Engineer: The target is a DUF7344 domain-containing protein from Haloarculaceae: MVELDRVYRALAAEERRLALACLDHHRQLTLPDLAELVVERQYDTGVAALSGEQLRDTYFRLYHTHIPLLEECGLVQYSQEDDLVAATDRLQTALDSVEENVERLRAFPTDSIGE

The starting design is an 88-residue minibinder: MSRAQQDLLPFSNFIIRRTEREEGIDEAVRKHIIDGLEELRGGFRAAKDNGDIQVTVKKAEVLHVYAEKKKLKLIAEQIALLIDMGRQ

A model of the two together, with the target as the first chain:
Amino acid sequence: MVELDRVYRALAAEERRLALACLDHHRQLTLPDLAELVVERQYDTGVAALSGEQLRDTYFRLYHTHIPLLEECGLVQYSQEDDLVAATDRLQTALDSVEENVERLRAFPTDSIGE
Amino acid sequence: MSRAQQDLLPFSNFIIRRTEREEGIDEAVRKHIIDGLEELRGGFRAAKDNGDIQVTVKKAEVLHVYAEKKKLKLIAEQIALLIDMGRQ
């Protein structure tokens, strides 16, 4: 069973949320390609408008911080040899659990809880 | 080695991947840049001390001039960042 608290902790950074969304859609990406997608979505712009420093800094935040954290949570798997990040089967399960949790919260009648 | 120097190998890989995907580059120019970057990556991978790193940084300086002459703004900027990391 996926521990929901660990999933929400993984989701507590915008760059990690963007990275997971990209990996859920593409299933696997090289880390440079993932960094490009994250930067483009974070700044809502094409890569041609970005500085080399922005791309480098985002790549190294993914490389040193985000991907290790996401891998520790079991949501992604990183191959340093290929510089390749892949979504795990747990990622889909984790996202389904988050969606189910939100559905349960929204389904509770609020006028009668804890009166 | 400095923290910036420890990242020279992975950043070389990053620039290679970016250059492979960069649109609008003449293919002969792209190949020249990638071949040069691969030589830099090999040099950083094999480096045993700072002296070895500075030899490869000198090659990076030459590649940077080429990228600027070809008006490859982002690629040239990334090579300049690589050079700066190697000098730290």

Where do they meet?

Analyst: The site is mostly helical. The target offers acidic Asp33 and Glu36, a largely nonpolar surface of Pro32, Leu55, Tyr59, Phe60 and Tyr63, and a stretch around Gly52. The binder's helix 1 runs from target His64 to Asp33, while its helix 4 covers Gly52 and its neighbors. All structures here are computed, and every verdict on binding comes from a prediction about the interface rather than a measurement. Each mutant is made from and compared with the incumbent, the best design so far.

Engineer: In helix 1, binder Arg21 forms a salt bridge with target Asp33. What does Arg21Lys do?

Analyst: It is computed to be favorable, and this mutant becomes the incumbent. Lysine pairs with target Glu36 as well as Asp33, so its compact charged tip probably sits better between the acids.

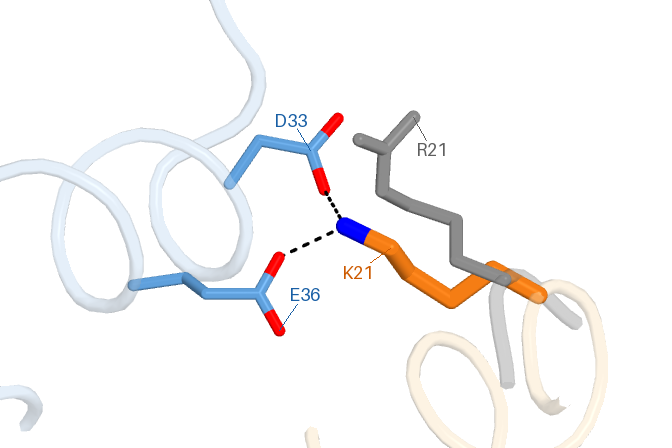
Arg21Lys beside target Asp33 and Glu36, with the old side chain gray, the new one orange and target residues blue. Throughout, dashed lines are the polar contacts of just the one model drawn; the description keeps to bonds found in a majority of the models.

Engineer: Binder Gln6, early in helix 1, has no lasting contact with the target. What about Gln6Arg?

Analyst: Predicted binding is about the same, so Gln6 stays. Arginine rests against target His64 and makes a backbone hydrogen bond with it, but binder Asp7 and Pro10 lose touch with target Phe60. The gains and losses may cancel.

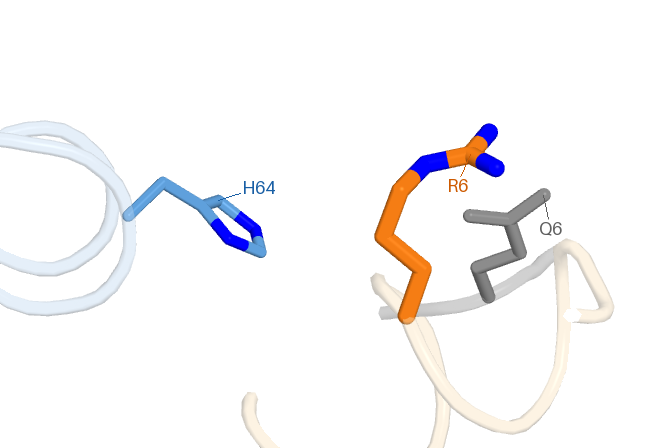
Gln6Arg near target His64.

Engineer: In the incumbent, binder Arg18 on helix 1 lies against target Glu36 in a salt bridge. And Arg18Lys?

Analyst: That mutation is expected to hurt. Lysine keeps the bridge and reaches target Pro32, but binder Arg17 loses its bridge to target Asp33. Positive charge alone seems insufficient here, and arginine's reach or shape may matter.

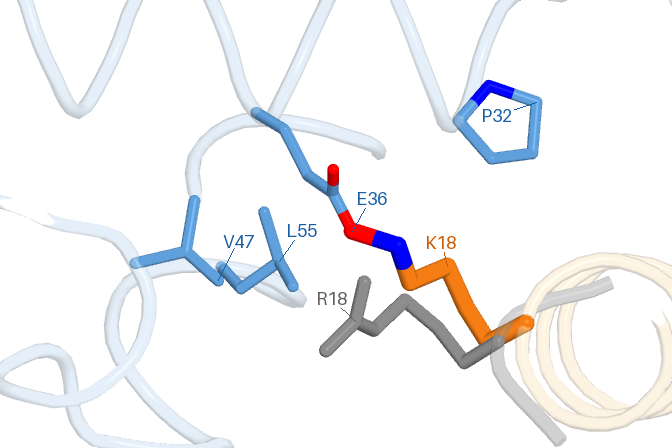
Arg18Lys with target Pro32, Glu36, Val47 and Leu55.

Engineer: Binder Pro10, within helix 1, touches target Phe60 and Tyr63. How does Pro10Met fare?

Analyst: It is computed to be strongly favorable, and the incumbent now carries Met10 along with Lys21. Methionine lies against target Tyr59 and Tyr63, with a backbone hydrogen bond to Tyr59. Elsewhere, binder Arg3, Asn13 and Leu74 pick up target His64, Asp83 and Leu55, respectively. A flexible nonpolar chain probably suits the aromatic rings, and removing proline may also steady the helix.

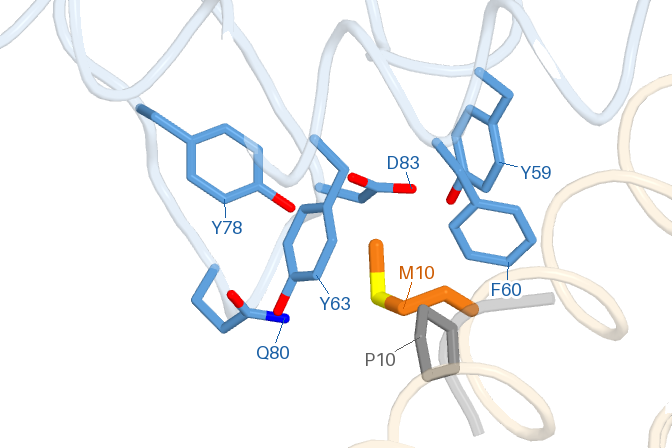
Pro10Met among target Tyr59, Phe60, Tyr63 and their neighbors.

Engineer: On helix 4, binder Leu74 leans on target Leu55. What happens with Leu74Asn?

Analyst: The change is computed to be unfavorable. Asparagine finds no stable partner on the target, probably because a polar amide is a poor replacement in a contact between leucines.

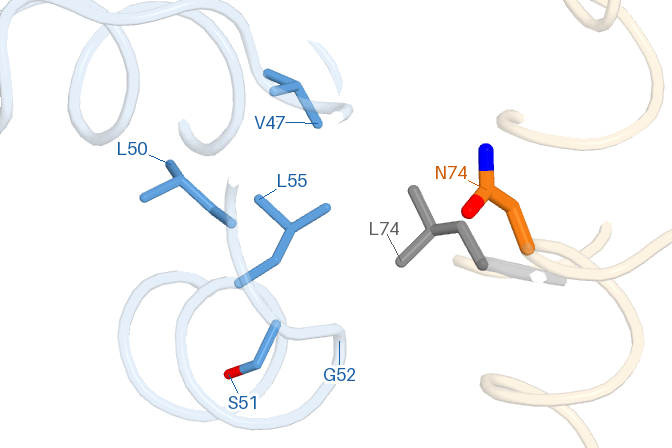
Leu74Asn with target Val47, Leu50, Ser51, Gly52 and Leu55.

Engineer: Binder Glu77, also on helix 4, touches target Gly52 and hydrogen bonds to its backbone. What of Glu77Tyr?

Analyst: It is expected to hurt badly. Tyrosine covers target Gly52 and Glu53, but the hydrogen bond is gone. A carboxylate is a good acceptor for an exposed backbone NH, and the ring's contact apparently cannot make up for it.

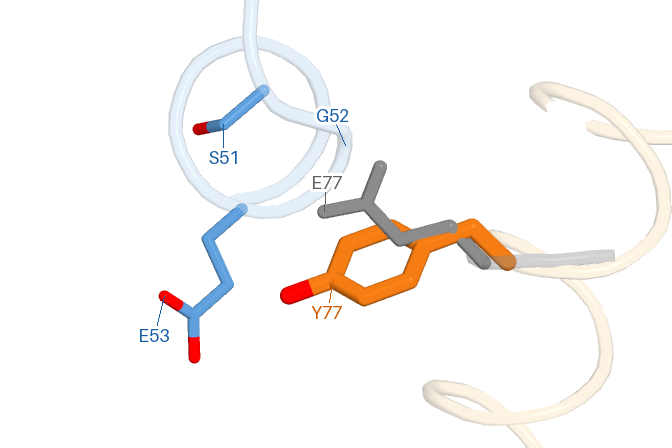
Glu77Tyr beside target Ser51, Gly52 and Glu53.

Engineer: Binder Arg18 still pairs with target Glu36. How does Arg18Val compare?

Analyst: Valine is computed to be unfavorable. It only grazes Glu36, and new contacts from binder Met10 to target Asp83 and binder Gln78 to target Gly52 do not compensate. Taken with the lysine mutant, this suggests the position needs arginine's shape as well as its charge.

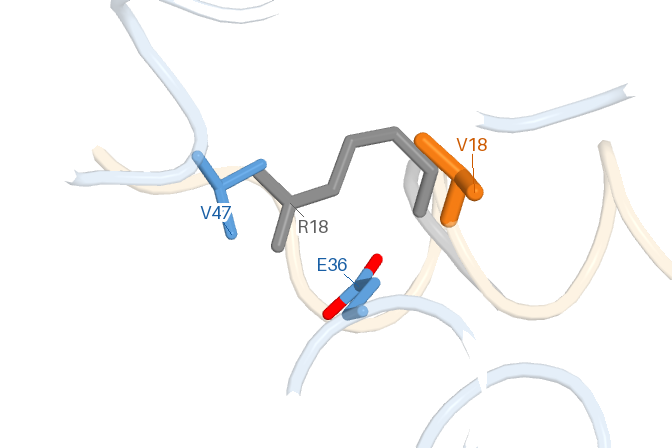
Arg18Val with target Glu36 and Val47.

Engineer: Its neighbor, binder Arg17, contacts target Pro32 and forms a salt bridge with Asp33. What does Arg17His give?

Analyst: The mutation is computed to be about neutral, and Arg17 stays. Histidine gives up the bridge and settles against target Thr30 and Pro32. The bridge may be dispensable because binder Lys21 also engages Asp33.

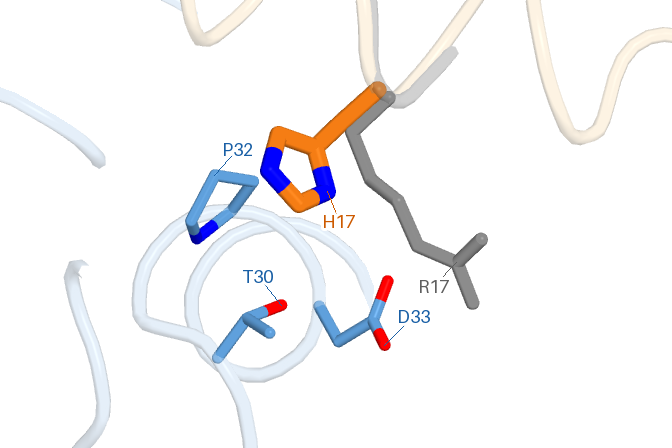
Arg17His near target Thr30, Pro32 and Asp33.

Engineer: Binder Leu81 in helix 4 sits against target Gly52 and Glu53. What about Leu81Thr?

Analyst: This one is computed to be strongly unfavorable. The mutant has no reliable predicted placement on the target, so its contacts cannot explain the result. Possibly threonine is too short and polar to cover the surface that glycine leaves open.

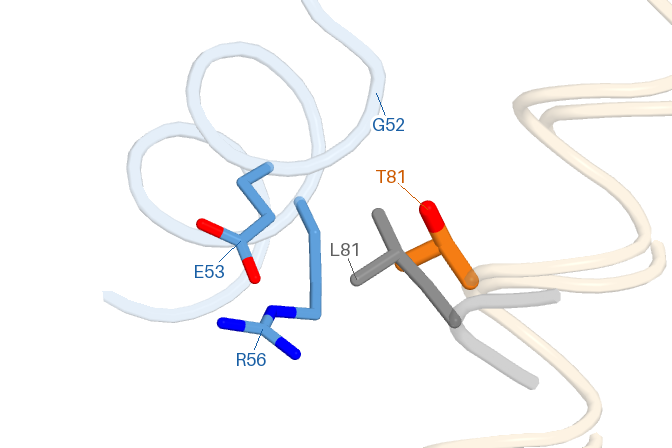
Leu81Thr with target Gly52, Glu53 and Arg56.

Engineer: Binder Lys21 bridges target Asp33 and Glu36. How does Lys21Tyr turn out?

Analyst: Tyrosine is expected to hurt a great deal. It merely brushes Asp33 and the salt bridges vanish, which suggests that this acidic patch needs a positive partner.

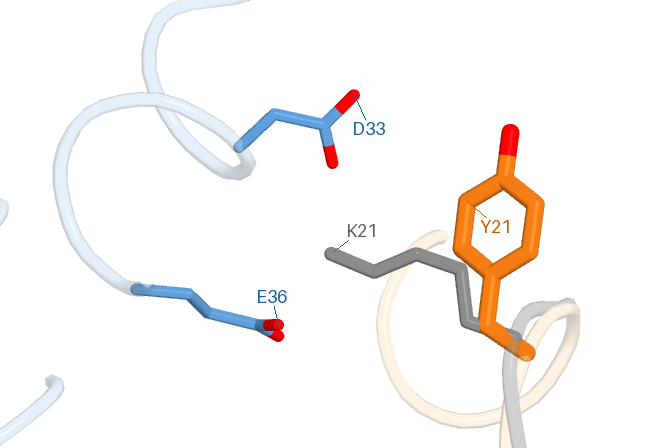
Lys21Tyr beside target Asp33 and Glu36.

Engineer: Back at binder Leu81, over target Gly52 and Glu53, what does Leu81Ser do?

Analyst: It is computed to be highly unfavorable. Serine contacts target Arg56 instead, with a backbone hydrogen bond. Some contacts appear elsewhere, but binder Met10 and Asn13 lose their hydrogen bonds to the target. Both small polar replacements fare poorly, so leucine's nonpolar bulk may help seat the whole binder.

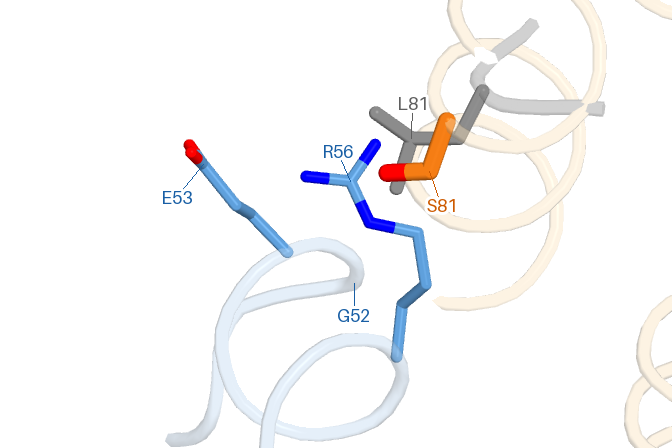
Leu81Ser with target Gly52, Glu53 and Arg56.

Engineer: And Arg17Pro, where the binder's arginine meets target Pro32 and Asp33?

Analyst: Proline is expected to hurt. It keeps only Pro32, and although binder Arg18 gains target Val47, the hydrogen bonds from binder Met10 and Asn13 disappear. Since histidine sheds the salt bridge without a penalty, distortion of helix 1 is the likelier cause.

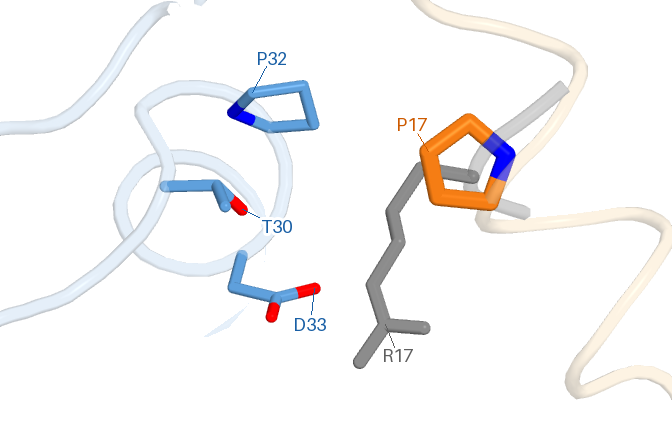
Arg17Pro near target Thr30, Pro32 and Asp33.

Engineer: Binder Met10 rests on target Tyr59 and Tyr63. What is the prediction for Met10Gln?

Analyst: It is computed to be unfavorable. Glutamine keeps both tyrosines, adds target Phe60 and hydrogen bonds to target Tyr59 and Gln80, while binder Leu74 loses target Leu55. Burying an amide among aromatic rings may cost more than those hydrogen bonds return.

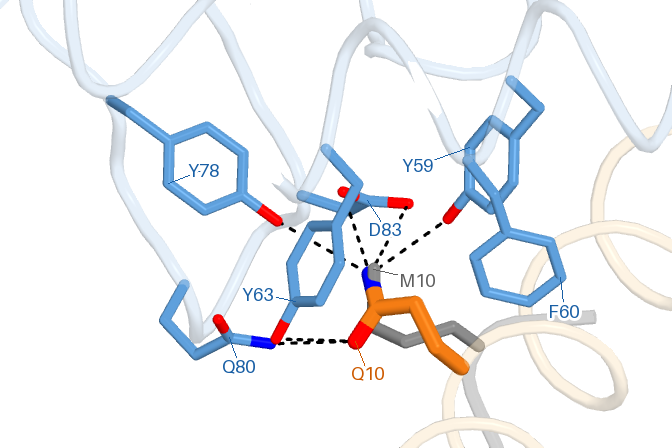
Met10Gln among target Tyr59, Phe60, Tyr63 and Gln80.

Engineer: What if Lys21Gln replaces the binder lysine between target Asp33 and Glu36?

Analyst: That is expected to hurt severely. Glutamine hydrogen bonds to Asp33 but cannot form salt bridges. As with tyrosine, the missing charge is the likely reason.

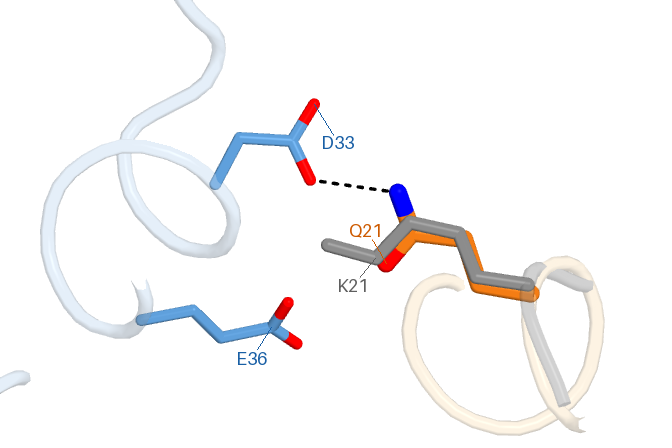
Lys21Gln beside target Asp33 and Glu36.

Engineer: Binder Phe14, midway along helix 1, nestles among target Pro32, Glu36, Leu55 and Tyr59. How about Phe14Arg?

Analyst: Arginine is computed to be very unfavorable. No trustworthy bound arrangement emerges, so there are no new contacts to interpret. Presumably a charged group is ill suited to the mostly nonpolar space that the ring fills.

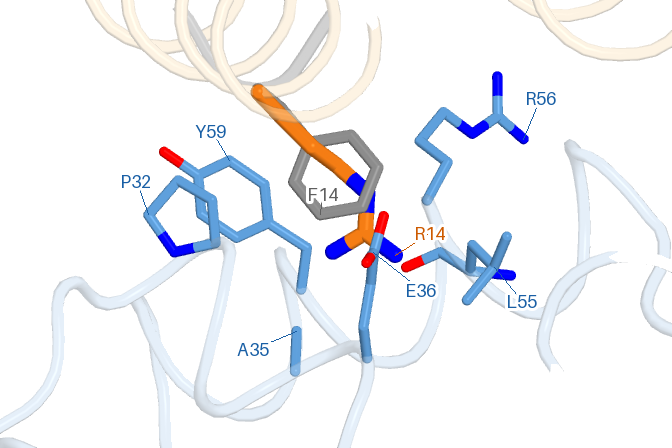
Phe14Arg, laid onto the incumbent's pose, with target Pro32, Glu36, Leu55 and Tyr59.

Engineer: Returning to binder Met10, against target Tyr59 and Tyr63, what does Met10Trp do?

Analyst: It is expected to hurt greatly. Tryptophan touches both tyrosines and target Gln80, but lacks the backbone hydrogen bond to Tyr59. Its large rigid ring probably cannot adapt to this surface as methionine does.

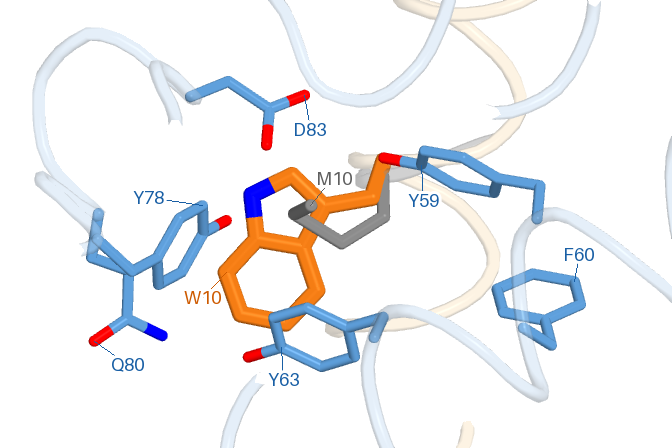
Met10Trp among target Tyr59, Phe60, Tyr63 and Gln80.

Engineer: Binder Asn13 in helix 1 hydrogen bonds to Asp83, on a target strand. And Asn13Ile?

Analyst: Little change is expected, so Asn13 stays. Isoleucine only skims target Pro32 and Asp83, which suggests that the lost hydrogen bond contributes little by itself.

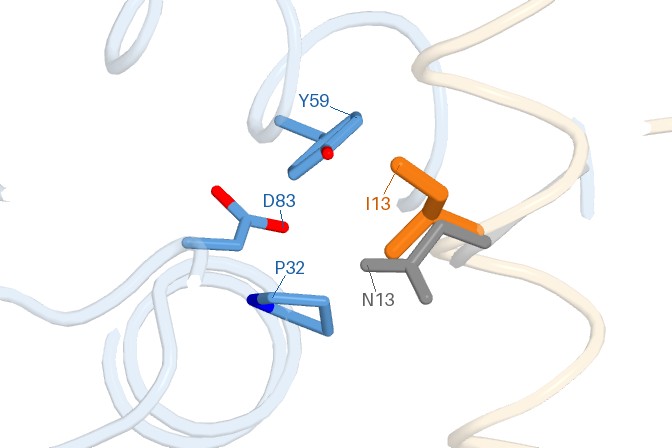
Asn13Ile with target Pro32, Tyr59 and Asp83.

Engineer: Binder Glu77 holds the backbone of target Gly52. What follows from reversing its charge with Glu77Lys?

Analyst: The reversal is computed to be unfavorable. Lysine forms a salt bridge with target Glu53 but lets go of Gly52. Lysine and tyrosine both lose the backbone hydrogen bond, and the new bridge may be why lysine suffers less.

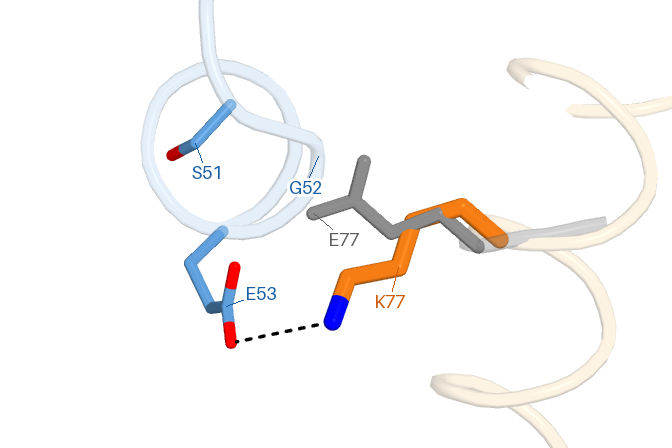
Glu77Lys beside target Ser51, Gly52 and Glu53.

Engineer: Binder Arg87, at the end of helix 4, has no persistent partner on the target. What about Arg87Lys?

Analyst: It is expected neither to help nor to hurt, and the incumbent stands. Lysine also stays clear of the target, as one might expect for a similar residue outside the interface.

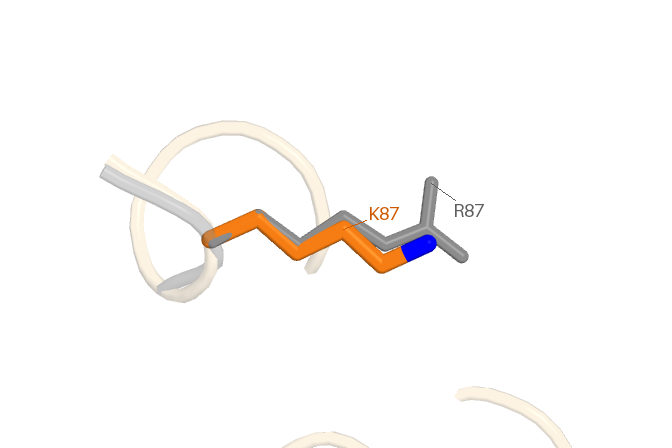
Arg87Lys, with no target residue close enough to be drawn.

Engineer: Which design ranks best overall?

Analyst: The one carrying Pro10Met and Arg21Lys. Its interface is modelled with confidence, and its predicted binding is far better than the start's. Its sequence is: MSRAQQDLLMFSNFIIRRTEKEEGIDEAVRKHIIDGLEELRGGFRAAKDNGDIQVTVKKAEVLHVYAEKKKLKLIAEQIALLIDMGRQ

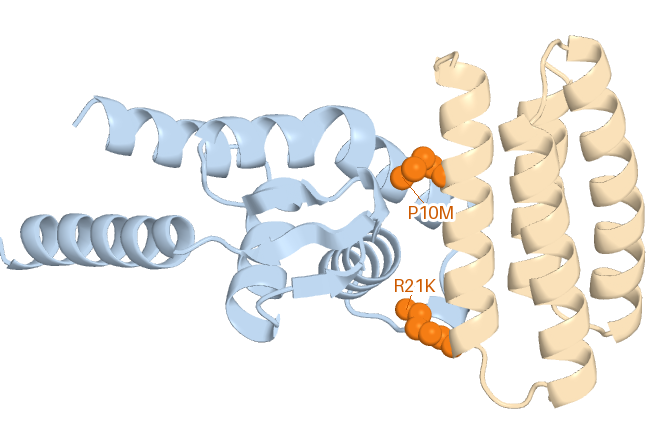
The whole final complex, with the target pale blue, the binder pale orange and the side chains from Pro10Met and Arg21Lys as orange spheres.

Engineer: So what does this target want from a binder?

Analyst: The predictions favor a fitted nonpolar core. On binder helix 1, that means flexible Met10 against target Tyr59 and Tyr63, and aromatic Phe14 among target Pro32, Leu55 and Tyr59. On binder helix 4, it means Leu74 against target Leu55 and Leu81 over target Gly52 and Glu53.

Around that core they favor particular charged side chains: binder Lys21 between target Asp33 and Glu36, binder Arg18 on target Glu36, and binder Glu77 on the backbone of target Gly52. Lysine and arginine are not interchangeable at 18 or 21. Binder positions 6, 13 and 87 each tolerate the replacement tried, and 17 accepts histidine.

The predictions argue against proline at 10 or 17, polar or charged replacements in the core, a ring as large as tryptophan at 10, uncharged residues at 18 or 21, and giving up the hydrogen bond at 77. Added contacts alone are no guarantee of better predicted binding.